# Sequential redesign of a nanobody against a MerR family transcriptional regulator

The target was a MerR family transcriptional regulator from Lactobacillus, possibly a single domain of it.

Target sequence: MPTKKLLSISEFAKIAQTTRRTLIFYDQKDIFKPAKIAKNGYRYYSYGQLYQIGFILGLRDLGLSVEEIKDYLSDDSSDALNKKLIP

Starting nanobody, the first baseline: EVQLVESGGGLVQPGGSLRLSCAASGRTDDSVILGWYRQAPGKGRELVAGIDWNGPYPGYADSVKGRFTISRDNAKNTLYLQMNSLRPEDTAVYYCAFIVFRFTEDGFTRYLYWGQGTLVTVSS

Structure prediction before any mutation:
């Protein structure tokens, strides 16, 4: 389907209930990247990214460090989870 | 809103096993299950095991790898923690945690829910 409107970093931060500073930091740490970086260097995000950022922010609220989250999200153990049947 | 009820805790000897349950009720379409945490006396709460419905899960704290297994029963909306080869240092109150996401007038809001906890004591 067609791409929906992209959000500026300020628009996305407001909707995700976080800050521009946090989003820039998460981009720099490779735990949450913008959907697009324009030629002028501005970051743009999509509505589809709200669940991912919400999940990350929730883990931070629970006390996980950025490095713990990075390891957690970069682990390719989804195959292991898919093999585990939940009755 | 979401309500979480943990059960299955108790007193067990070292080397024993317990299975913890976390039943979620009132769950919405947008909820995400995060996993199990524990808090030993005088210590902070630490992640033990995590699972989500589409991520690179499960993940385990190093101290429990190979001994604990997290799983989910979607039909019962219940999260489990199978704890094997228990050690005295596993003694703690165990909590499940659940994040619900909703669009509100303030945006895409996340709500964190904790259960009341279930005590696991591992003692000879």
């Amino acid at each position: 389907m067609p791409t929906k409107k992209l959000l500026s970093i300020s628009e996305f931060a407001k909707i995700a209930q976080t800050t521009r500073r946090t989003l820039i930091f998460y981009d720099q740490k490779d735990i949450f990247k913008p959907a697009k970086i324009a030629k002028n260097g501005y970051r743009y995000y999509s509505y589809g990214q709200l669940y991912q950022i919400g999940f990350i922010l929730g883990l931070r609220d629970l006390g996980l460090s950025v490095e713990e989250i990075k390891d957690y999200l970069s682990d390719d153990s989804s195959d292991a989870l898919n093999k585990k049947l939940i009755p | 809103e979401v309500q979480l009820v943990e059960s299955g805790g108790g007193l067990v000897q070292p080397g024993g096993s317990l299975r913890l349950s976390c039943a979620a009720s009132g769950r919405t379409d947008d909820s995400v299950i995060l996993g199990w945490y524990r808090q030993a006396p005088g210590k902070g709460r630490e992640l033990v095991a995590g699972i989500d419905w589409n991520g690179p899960y499960p993940g385990y704290a190093d101290s429990v790898k190979g001994r604990f297994t997290i799983s989910r029963d979607n039909a019962k909306n219940t999260l489990y923690l199978q704890m094997n080869s228990l050690r005295p240092e596993d003694t703690a109150v165990y909590y499940c945690a659940f994040i619900v996401f909703r669009f509100t007038e303030d945006g895409f809001t996340r709500y964190l829910y904790w259960g009341q906890g279930t005590l696991v004591t591992v003692s000879s």

Residues are numbered sequentially along each chain. Every structure and every statement about binding below was computed from predicted models; nothing was measured in the laboratory.

## 1. Phenylalanine 101 to leucine

The first step changed phenylalanine 101 to leucine in CDR3 of the binder. Computed binding was essentially unchanged, and the baseline stayed as it was. Phe101 had lain against Tyr51 and Gly54 on a target helix, and Leu101 covered the same two residues, although the binder settled in a slightly different position. Both side chains are nonpolar, which probably explains why the smaller one was tolerated.

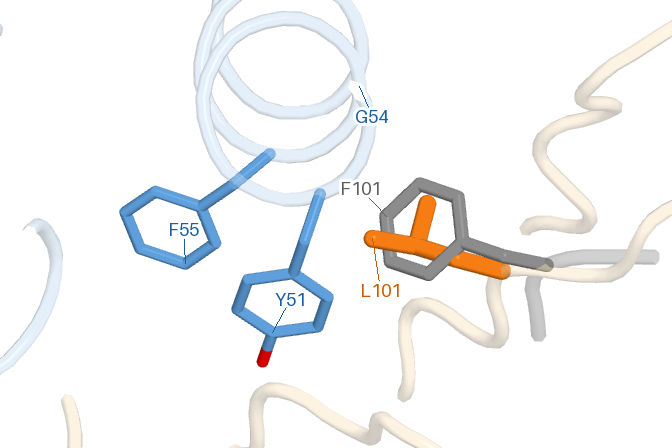
Close-up of phenylalanine 101 to leucine, with the old side chain in gray, the new one in orange, and target residues Tyr51, Gly54 and Phe55 in blue. Here and below, any dashes link polar atoms that lie close in one sampled model; the description keeps to bonds found in a majority of the models.

## 2. Leucine 34 to isoleucine, proline 56 to glycine, isoleucine 99 to tyrosine

Three changes were made together: leucine 34 to isoleucine in CDR1, proline 56 to glycine in CDR2, and isoleucine 99 to tyrosine in CDR3. The variant ranked worse, and the baseline was kept. Of the three original residues, only Ile99 had a steady contact, against the target's Gly58. The variant could not be placed reliably on the target, so its contacts cannot be read. The larger, more polar tyrosine may have fitted poorly beside Gly58, but the step does not separate its effect from the other two.

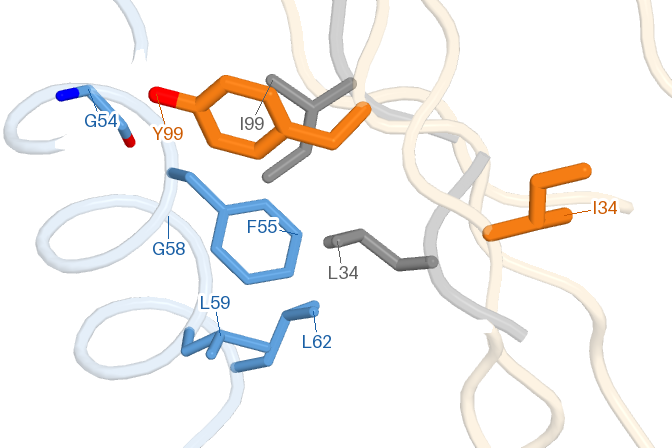
Close-up of isoleucine 99 to tyrosine and leucine 34 to isoleucine, the variant laid onto the earlier design's position, with target residues Gly54, Phe55, Gly58, Leu59 and Leu62.

## 3. Isoleucine 51 to arginine

Isoleucine 51, in CDR2, was changed to arginine. The prediction was neutral, so the baseline did not move. Ile51 had only grazed the target's Tyr72, and Arg51 did the same after a small shift of the binder. The new positive charge found no acidic partner in the model, which is probably why it brought no benefit.

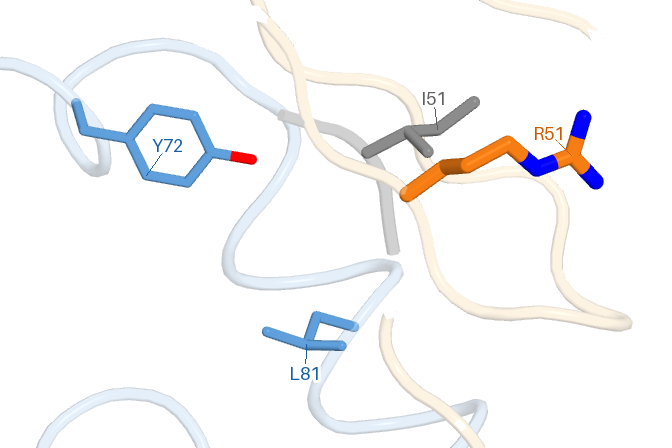
Close-up of isoleucine 51 to arginine, with target residues Tyr72 and Leu81.

## 4. Aspartate 52 to tyrosine

The next change, also in CDR2, was aspartate 52 to tyrosine. It was predicted to be tolerated, ranking level with the baseline, which was retained. Asp52 had rested against the target's Phe55; Tyr52 kept that contact and added Tyr72, while the binder shifted. An aromatic residue suits such neighbors, yet the extra contact did not translate into better computed binding, and the contacts do not show why.

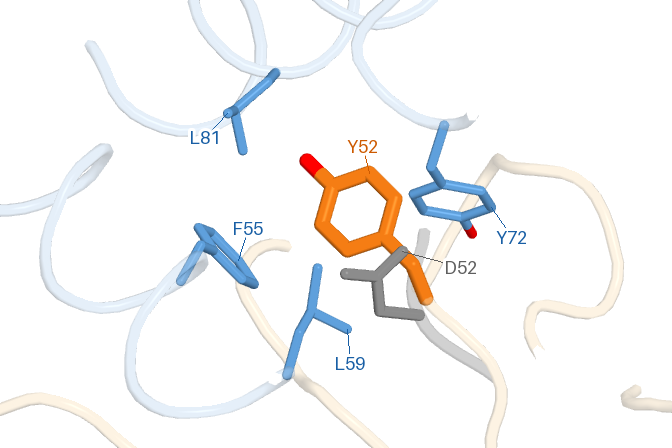
Close-up of aspartate 52 to tyrosine, the old binder laid onto the new position, with target residues Phe55, Leu59, Tyr72 and Leu81.

## 5. Tyrosine 57 to proline, proline 58 to leucine, threonine 109 to arginine

This step combined tyrosine 57 to proline and proline 58 to leucine, both in CDR2, with threonine 109 to arginine in CDR3. Together they left the ranking about level, and none was carried forward. Position 57 went on grazing Tyr72. Leu58 now lay against Phe55 and Tyr72, where Pro58 had only touched Leu81. Arg109 kept the hydrogen bond to Gln17 that Thr109 had made and also lay along that residue. With the binder shifted, the unchanged Asp52 formed a salt bridge with the target's Lys84. Why these additions gave no net gain is not evident from the contacts.

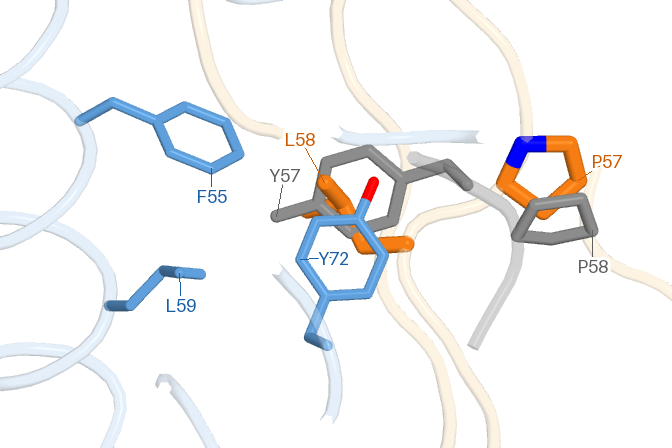
Close-up of tyrosine 57 to proline and proline 58 to leucine, the old binder laid onto the new position, with target residues Phe55, Leu59 and Tyr72.

## 6. Glycine 50 to serine, tyrosine 57 to phenylalanine

Two CDR2 changes followed: glycine 50 to serine and tyrosine 57 to phenylalanine. Computed binding again stayed about the same, and the baseline was unchanged. Both original residues had lightly touched Tyr72. Ser50 gained a hydrogen bond to it, whereas Phe57 had no steady contact. The binder also shifted, and Asp52 lost its place against Phe55. The new polar contact may have been offset by that loss.

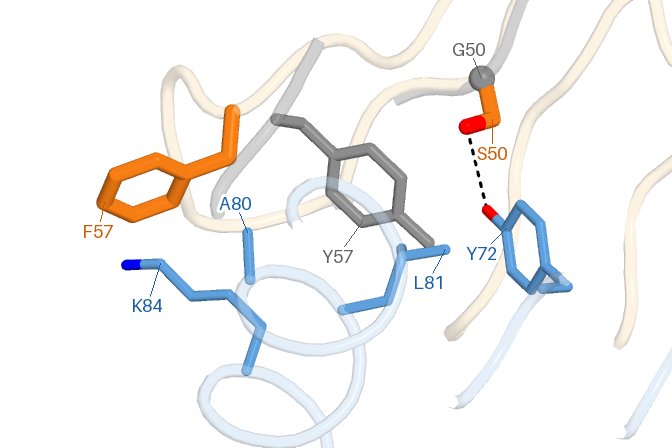
Close-up of tyrosine 57 to phenylalanine and glycine 50 to serine, the old binder laid onto the new position, with target residues Tyr72, Ala80, Leu81 and Lys84.

## 7. Glycine 107 to leucine

Glycine 107, in CDR3, was changed to leucine. This design outperformed the baseline in silico and replaced it, so Leu107 was carried forward. Gly107 had grazed Ile15 and Gln17; Leu107 touched both, still loosely, and reached Lys14 as well. The binder shifted, bringing Phe103 against the target's Tyr47 but costing the hydrogen bond from the backbone of Asp106 to Gln17. The gain may reflect the extra nonpolar surface that leucine offers, though its own contacts were slight.

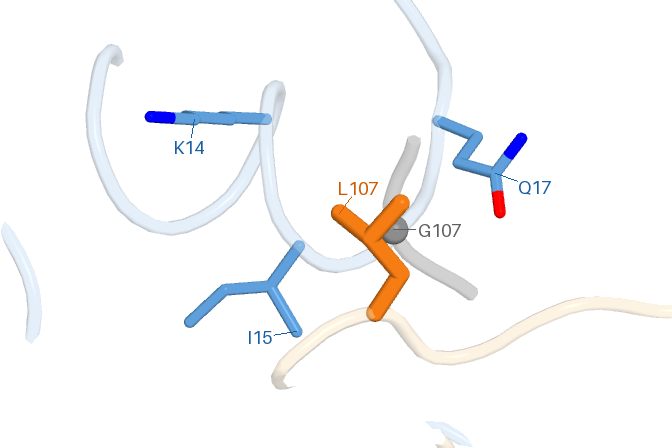
Close-up of glycine 107 to leucine, with target residues Lys14, Ile15 and Gln17.

## 8. Glycine 50 to serine, glycine 59 to glutamate, aspartate 106 to serine

On the new baseline, glycine 50 to serine and glycine 59 to glutamate in CDR2 were joined by aspartate 106 to serine in CDR3. The combination ranked worse and was dropped. Before it, Gly50 had lightly touched Tyr72, Asp106 had lightly touched Ile15, and Gly59 had no steady contact. No reliable placement of the variant was obtained, so the contacts offer no explanation. Glutamate 59 did add a bulky negative charge, but the blame cannot be assigned to any one change.

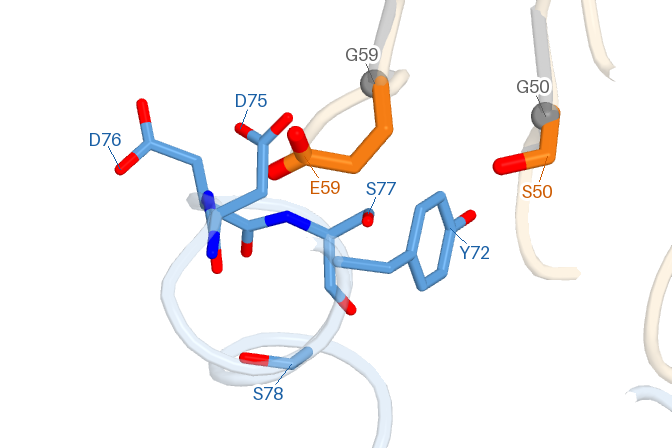
Close-up of glycine 59 to glutamate and glycine 50 to serine, the variant laid onto the earlier design's position, with target residues Tyr72, Asp75, Asp76, Ser77 and Ser78.

## 9. Aspartate 52 to glutamate

Aspartate 52 in CDR2 was changed to glutamate, which keeps the negative charge on a longer side chain. The ranking barely moved, and Asp52 remained in the baseline. There it had only touched Leu81, whereas Glu52 lay against Leu81 and formed a salt bridge with Lys84. Opposite charges suit each other here, but a salt bridge at a protein surface often adds little, which may be why no gain was predicted.

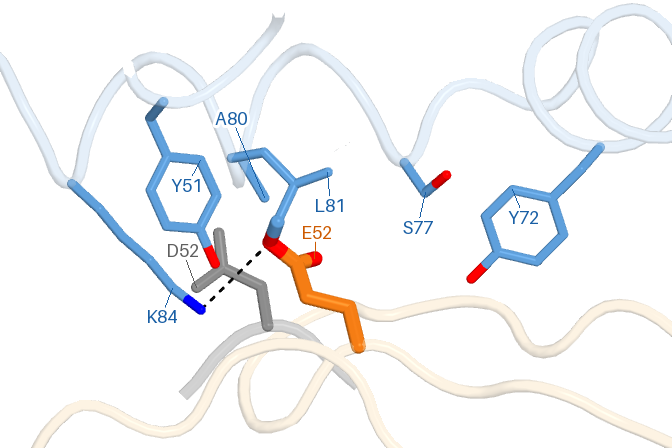
Close-up of aspartate 52 to glutamate, with target residues Tyr51, Tyr72, Ser77, Ala80, Leu81 and Lys84.

## 10. Arginine 110 to asparagine

Arginine 110, in CDR3, was changed to asparagine. The change was predicted to be severely damaging, and the arginine was kept. Arg110 had lain against Leu57 and formed a salt bridge with Asp61, both on target helices. The variant could not be placed with confidence. Asparagine is polar but shorter and uncharged, so losing the salt bridge is a likely cause.

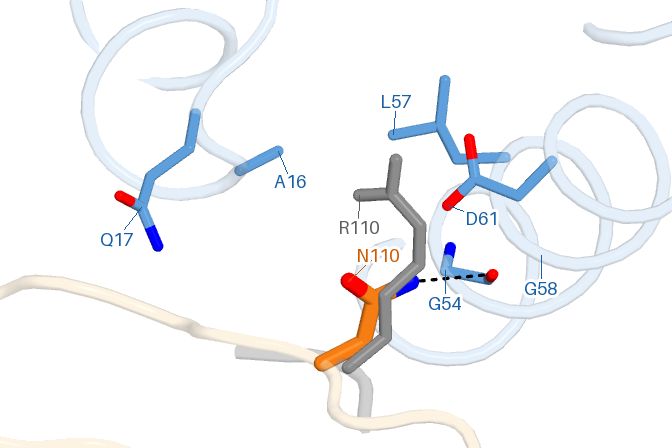
Close-up of arginine 110 to asparagine, with target residues Ala16, Gln17, Gly54, Leu57, Gly58 and Asp61.

## 11. Arginine 110 to isoleucine

The same residue was then changed from arginine to isoleucine. Computed binding went down sharply, and Arg110 again stayed. The contacts at stake were those with Leu57 and Asp61, and once more the model gave no dependable placement. Isoleucine could in principle suit Leu57 but cannot pair with Asp61, which suggests that the positive charge mattered.

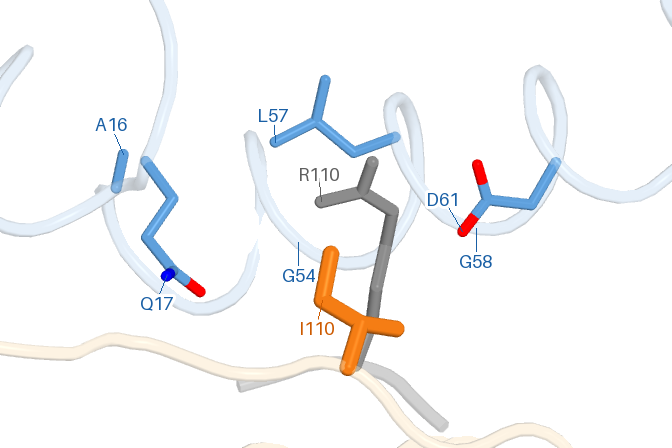
Close-up of arginine 110 to isoleucine, with target residues Ala16, Gln17, Gly54, Leu57, Gly58 and Asp61.

## 12. Aspartate 52 to glutamate, threonine 109 to arginine

Aspartate 52 to glutamate in CDR2 was paired with threonine 109 to arginine in CDR3. The pair was predicted to be advantageous, and both changes entered the baseline. Glu52 lay against Lys84, a residue of opposite charge, where Asp52 had only touched Leu81. Arg109, however, merely grazed Gln17, to which Thr109 had hydrogen-bonded. Glutamate 52 alone had been neutral on the same baseline, so the gain needed arginine 109, by itself or in combination. The contacts do not explain it.

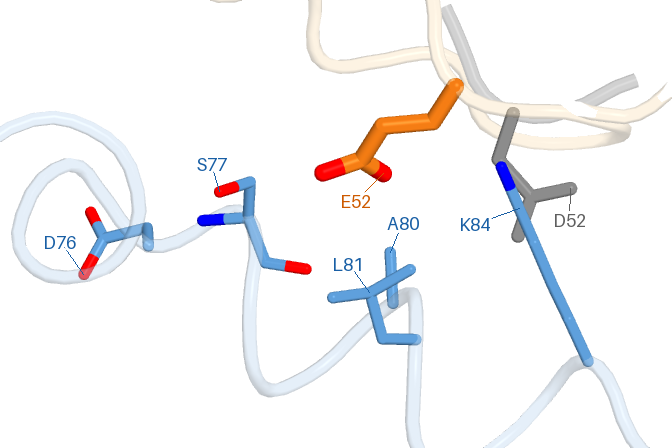
Close-up of aspartate 52 to glutamate, with target residues Asp76, Ser77, Ala80, Leu81 and Lys84.

## 13. Isoleucine 33 to glutamine, tyrosine 111 to proline

Isoleucine 33 to glutamine in CDR1 was combined with tyrosine 111 to proline in CDR3. The design underperformed in silico, and neither change was kept. Ile33 had rested against Phe55. Gln33 did so too, added Leu59, and hydrogen-bonded to the backbone of Phe55. Position 111 had no steady contact before or after. The binder shifted, with Phe101 reaching Phe55 and Leu107 trading Lys14 for Ile15. Placing a polar side chain among nonpolar neighbors may have been costly, but the proline could equally be responsible.

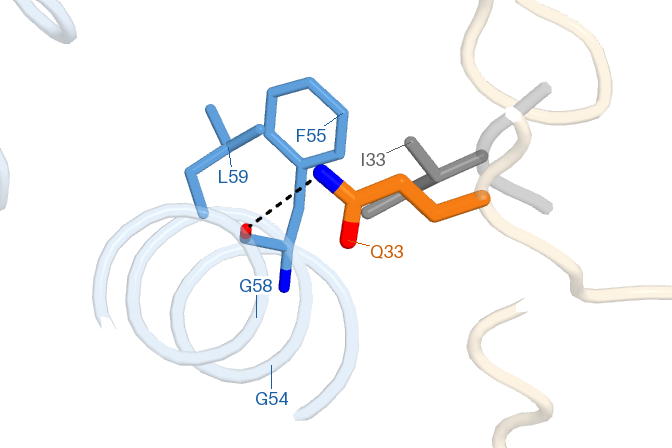
Close-up of isoleucine 33 to glutamine, with target residues Gly54, Phe55, Gly58 and Leu59.

## 14. Phenylalanine 101 to leucine, on the current baseline

Phenylalanine 101 to leucine was tried again, now beside Glu52, Leu107 and Arg109. Predicted binding was once more about equal, and Phe101 stayed in the baseline. Both side chains lay against Tyr51 and Gly54. As before, this surface appeared to accept either nonpolar residue.

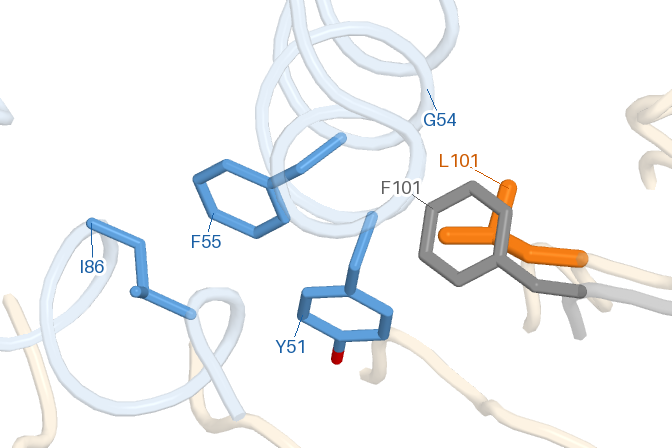
Close-up of phenylalanine 101 to leucine on the current baseline, with target residues Tyr51, Gly54, Phe55 and Ile86.

## 15. Serine 31 to isoleucine

Serine 31, in CDR1, was changed to isoleucine. The change was predicted to be tolerated without benefit, so the serine remained. Neither residue had a steady contact with the target. The binder nevertheless shifted: Ile33 reached Leu59, Phe101 reached Phe55, and the side chain of Tyr37 hydrogen-bonded to the backbone of Leu62. These gains did not alter the ranking, for reasons the contacts leave open.

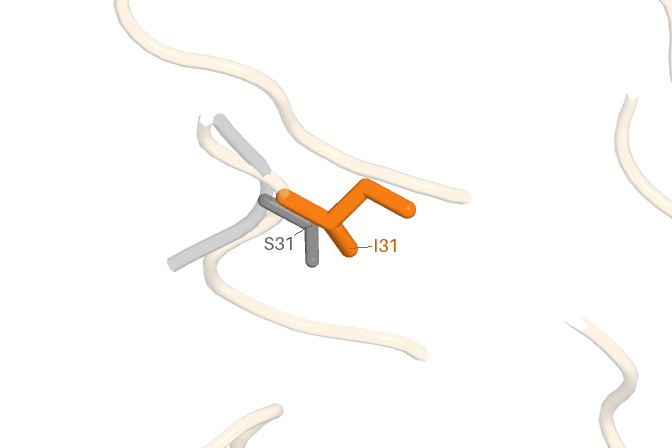
Close-up of serine 31 to isoleucine; no target residue is close enough to be drawn.

## 16. Proline 58 to leucine, isoleucine 99 to leucine, phenylalanine 101 to leucine

Three leucines were introduced together: at proline 58 in CDR2, and at isoleucine 99 and phenylalanine 101 in CDR3. The trio ranked better, and all three joined the baseline. Position 58 had no steady contact in either design. Leu99 stayed against Gly58 but lost Leu62, while Leu101 kept Tyr51 and Gly54 and gained Phe55. Leucine 101 alone had just proved neutral, so the improvement required at least one of its partners. Which one cannot be told.

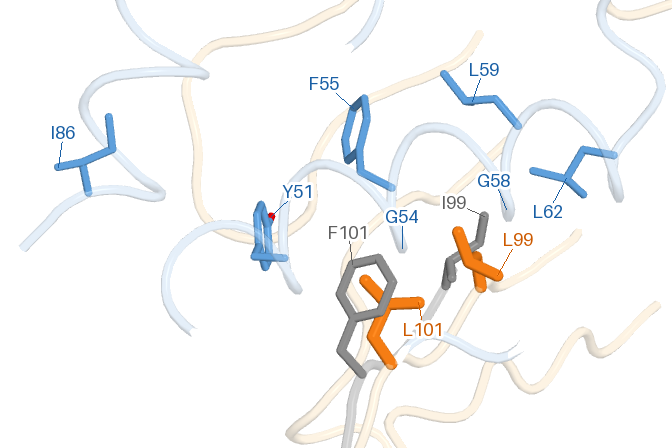
Close-up of phenylalanine 101 to leucine and isoleucine 99 to leucine, with target residues Tyr51, Gly54, Phe55, Gly58, Leu59, Leu62 and Ile86.

## 17. Glycine 59 to serine

Glycine 59, in CDR2, was changed to serine. Computed binding held steady, and the glycine was retained. Gly59 had only grazed Tyr72, and Ser59 made no steady contact. With so little interaction to lose, a small polar residue was probably of little consequence.

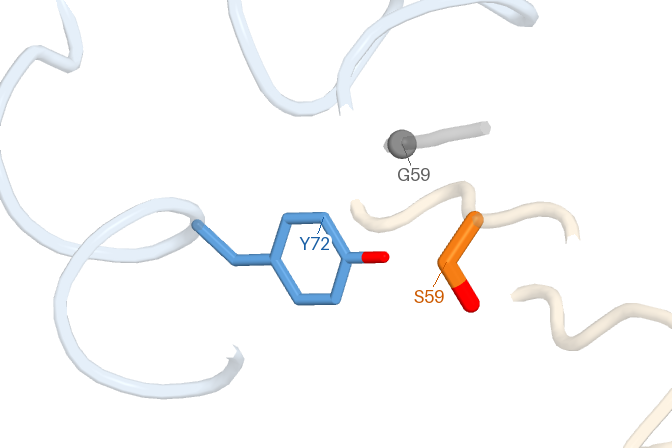
Close-up of glycine 59 to serine, with target residue Tyr72.

## 18. Phenylalanine 108 to isoleucine

Phenylalanine 108, in CDR3, was changed to isoleucine. The variant ranked far worse and was rejected. Phe108 had lain against Ile15, Leu50, Tyr51 and Gly54, while its backbone hydrogen-bonded to that of Ile15. Ile108 kept the backbone bond but covered only Leu50, and Leu107 lost its contact with Lys14. The smaller, non-aromatic side chain probably left too much of this nonpolar patch uncovered.

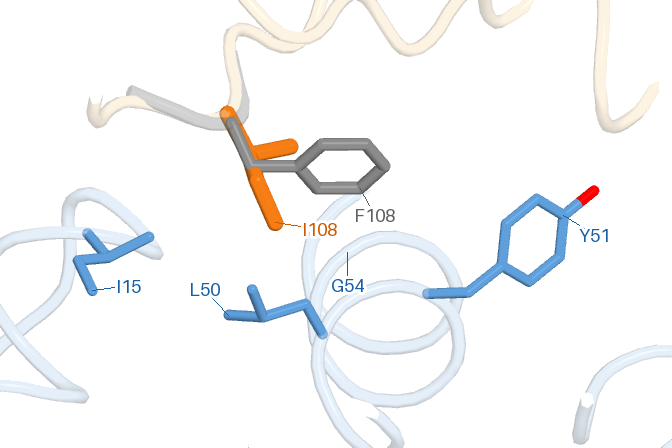
Close-up of phenylalanine 108 to isoleucine, with target residues Ile15, Leu50, Tyr51 and Gly54.

## 19. Alanine 97 to isoleucine

Alanine 97, in CDR3, was changed to isoleucine. Computed binding went up, and Ile97 was carried into the baseline. Ala97 had barely reached Leu62, whereas Ile97 lay firmly against it after a small shift of the binder. The larger nonpolar side chain probably matched this leucine better.

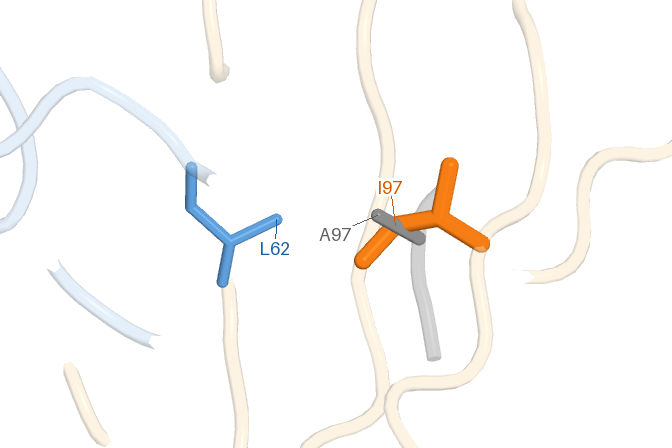
Close-up of alanine 97 to isoleucine, with target residue Leu62.

## The final design

This last baseline was the best design overall, and it ranked far better than the starting nanobody. It carried Glu52, Leu58, Ile97, Leu99, Leu101, Leu107 and Arg109.

Final nanobody: EVQLVESGGGLVQPGGSLRLSCAASGRTDDSVILGWYRQAPGKGRELVAGIEWNGPYLGYADSVKGRFTISRDNAKNTLYLQMNSLRPEDTAVYYCIFLVLRFTEDLFRRYLYWGQGTLVTVSS

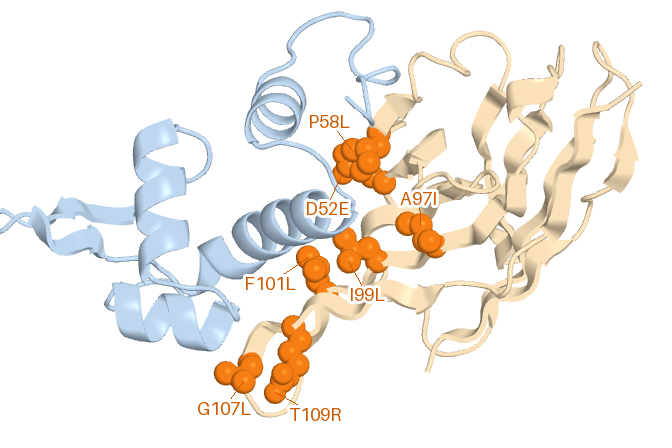
The whole final complex, with the target in pale blue, the binder in pale orange, and the side chains that differ from the start as orange spheres.

## What this target wants from a binder

The predictions favor a CDR3 that covers the nonpolar helical surface of the target and places one positive charge beside it. Arginine 110 was the clearest requirement: it paired with Asp61 and lay against Leu57, and neither a neutral polar nor a nonpolar replacement was predicted to serve. Phenylalanine 108 came close behind. Its large aromatic side chain covered Leu50 and Tyr51, and isoleucine was a poor substitute even with the backbone bond to Ile15 intact.

Around these two, nonpolar side chains were favored. Isoleucine outranked alanine at position 97, against Leu62, and leucine outranked glycine at position 107, near Lys14 and Gln17. Position 101 accepted phenylalanine or leucine. Leucine at 99 was part of a successful trio, and tyrosine there part of an unsuccessful one, so a preference for nonpolar residues is plausible but not isolated. The same doubt applies to keeping isoleucine 33 rather than glutamine.

The CDR2 edge was more forgiving. Aspartate, tyrosine and glutamate at position 52 ranked alike when changed alone; glutamate helped only alongside arginine 109. Single changes at positions 31, 51 and 59 also made little difference, although glutamate at 59 belonged to a combination that ranked worse.

The predictions therefore advise against giving up the charge at 110 or the aromatic ring at 108. They also caution against counting contacts: several changes added a hydrogen bond, a salt bridge or new packing without any predicted gain.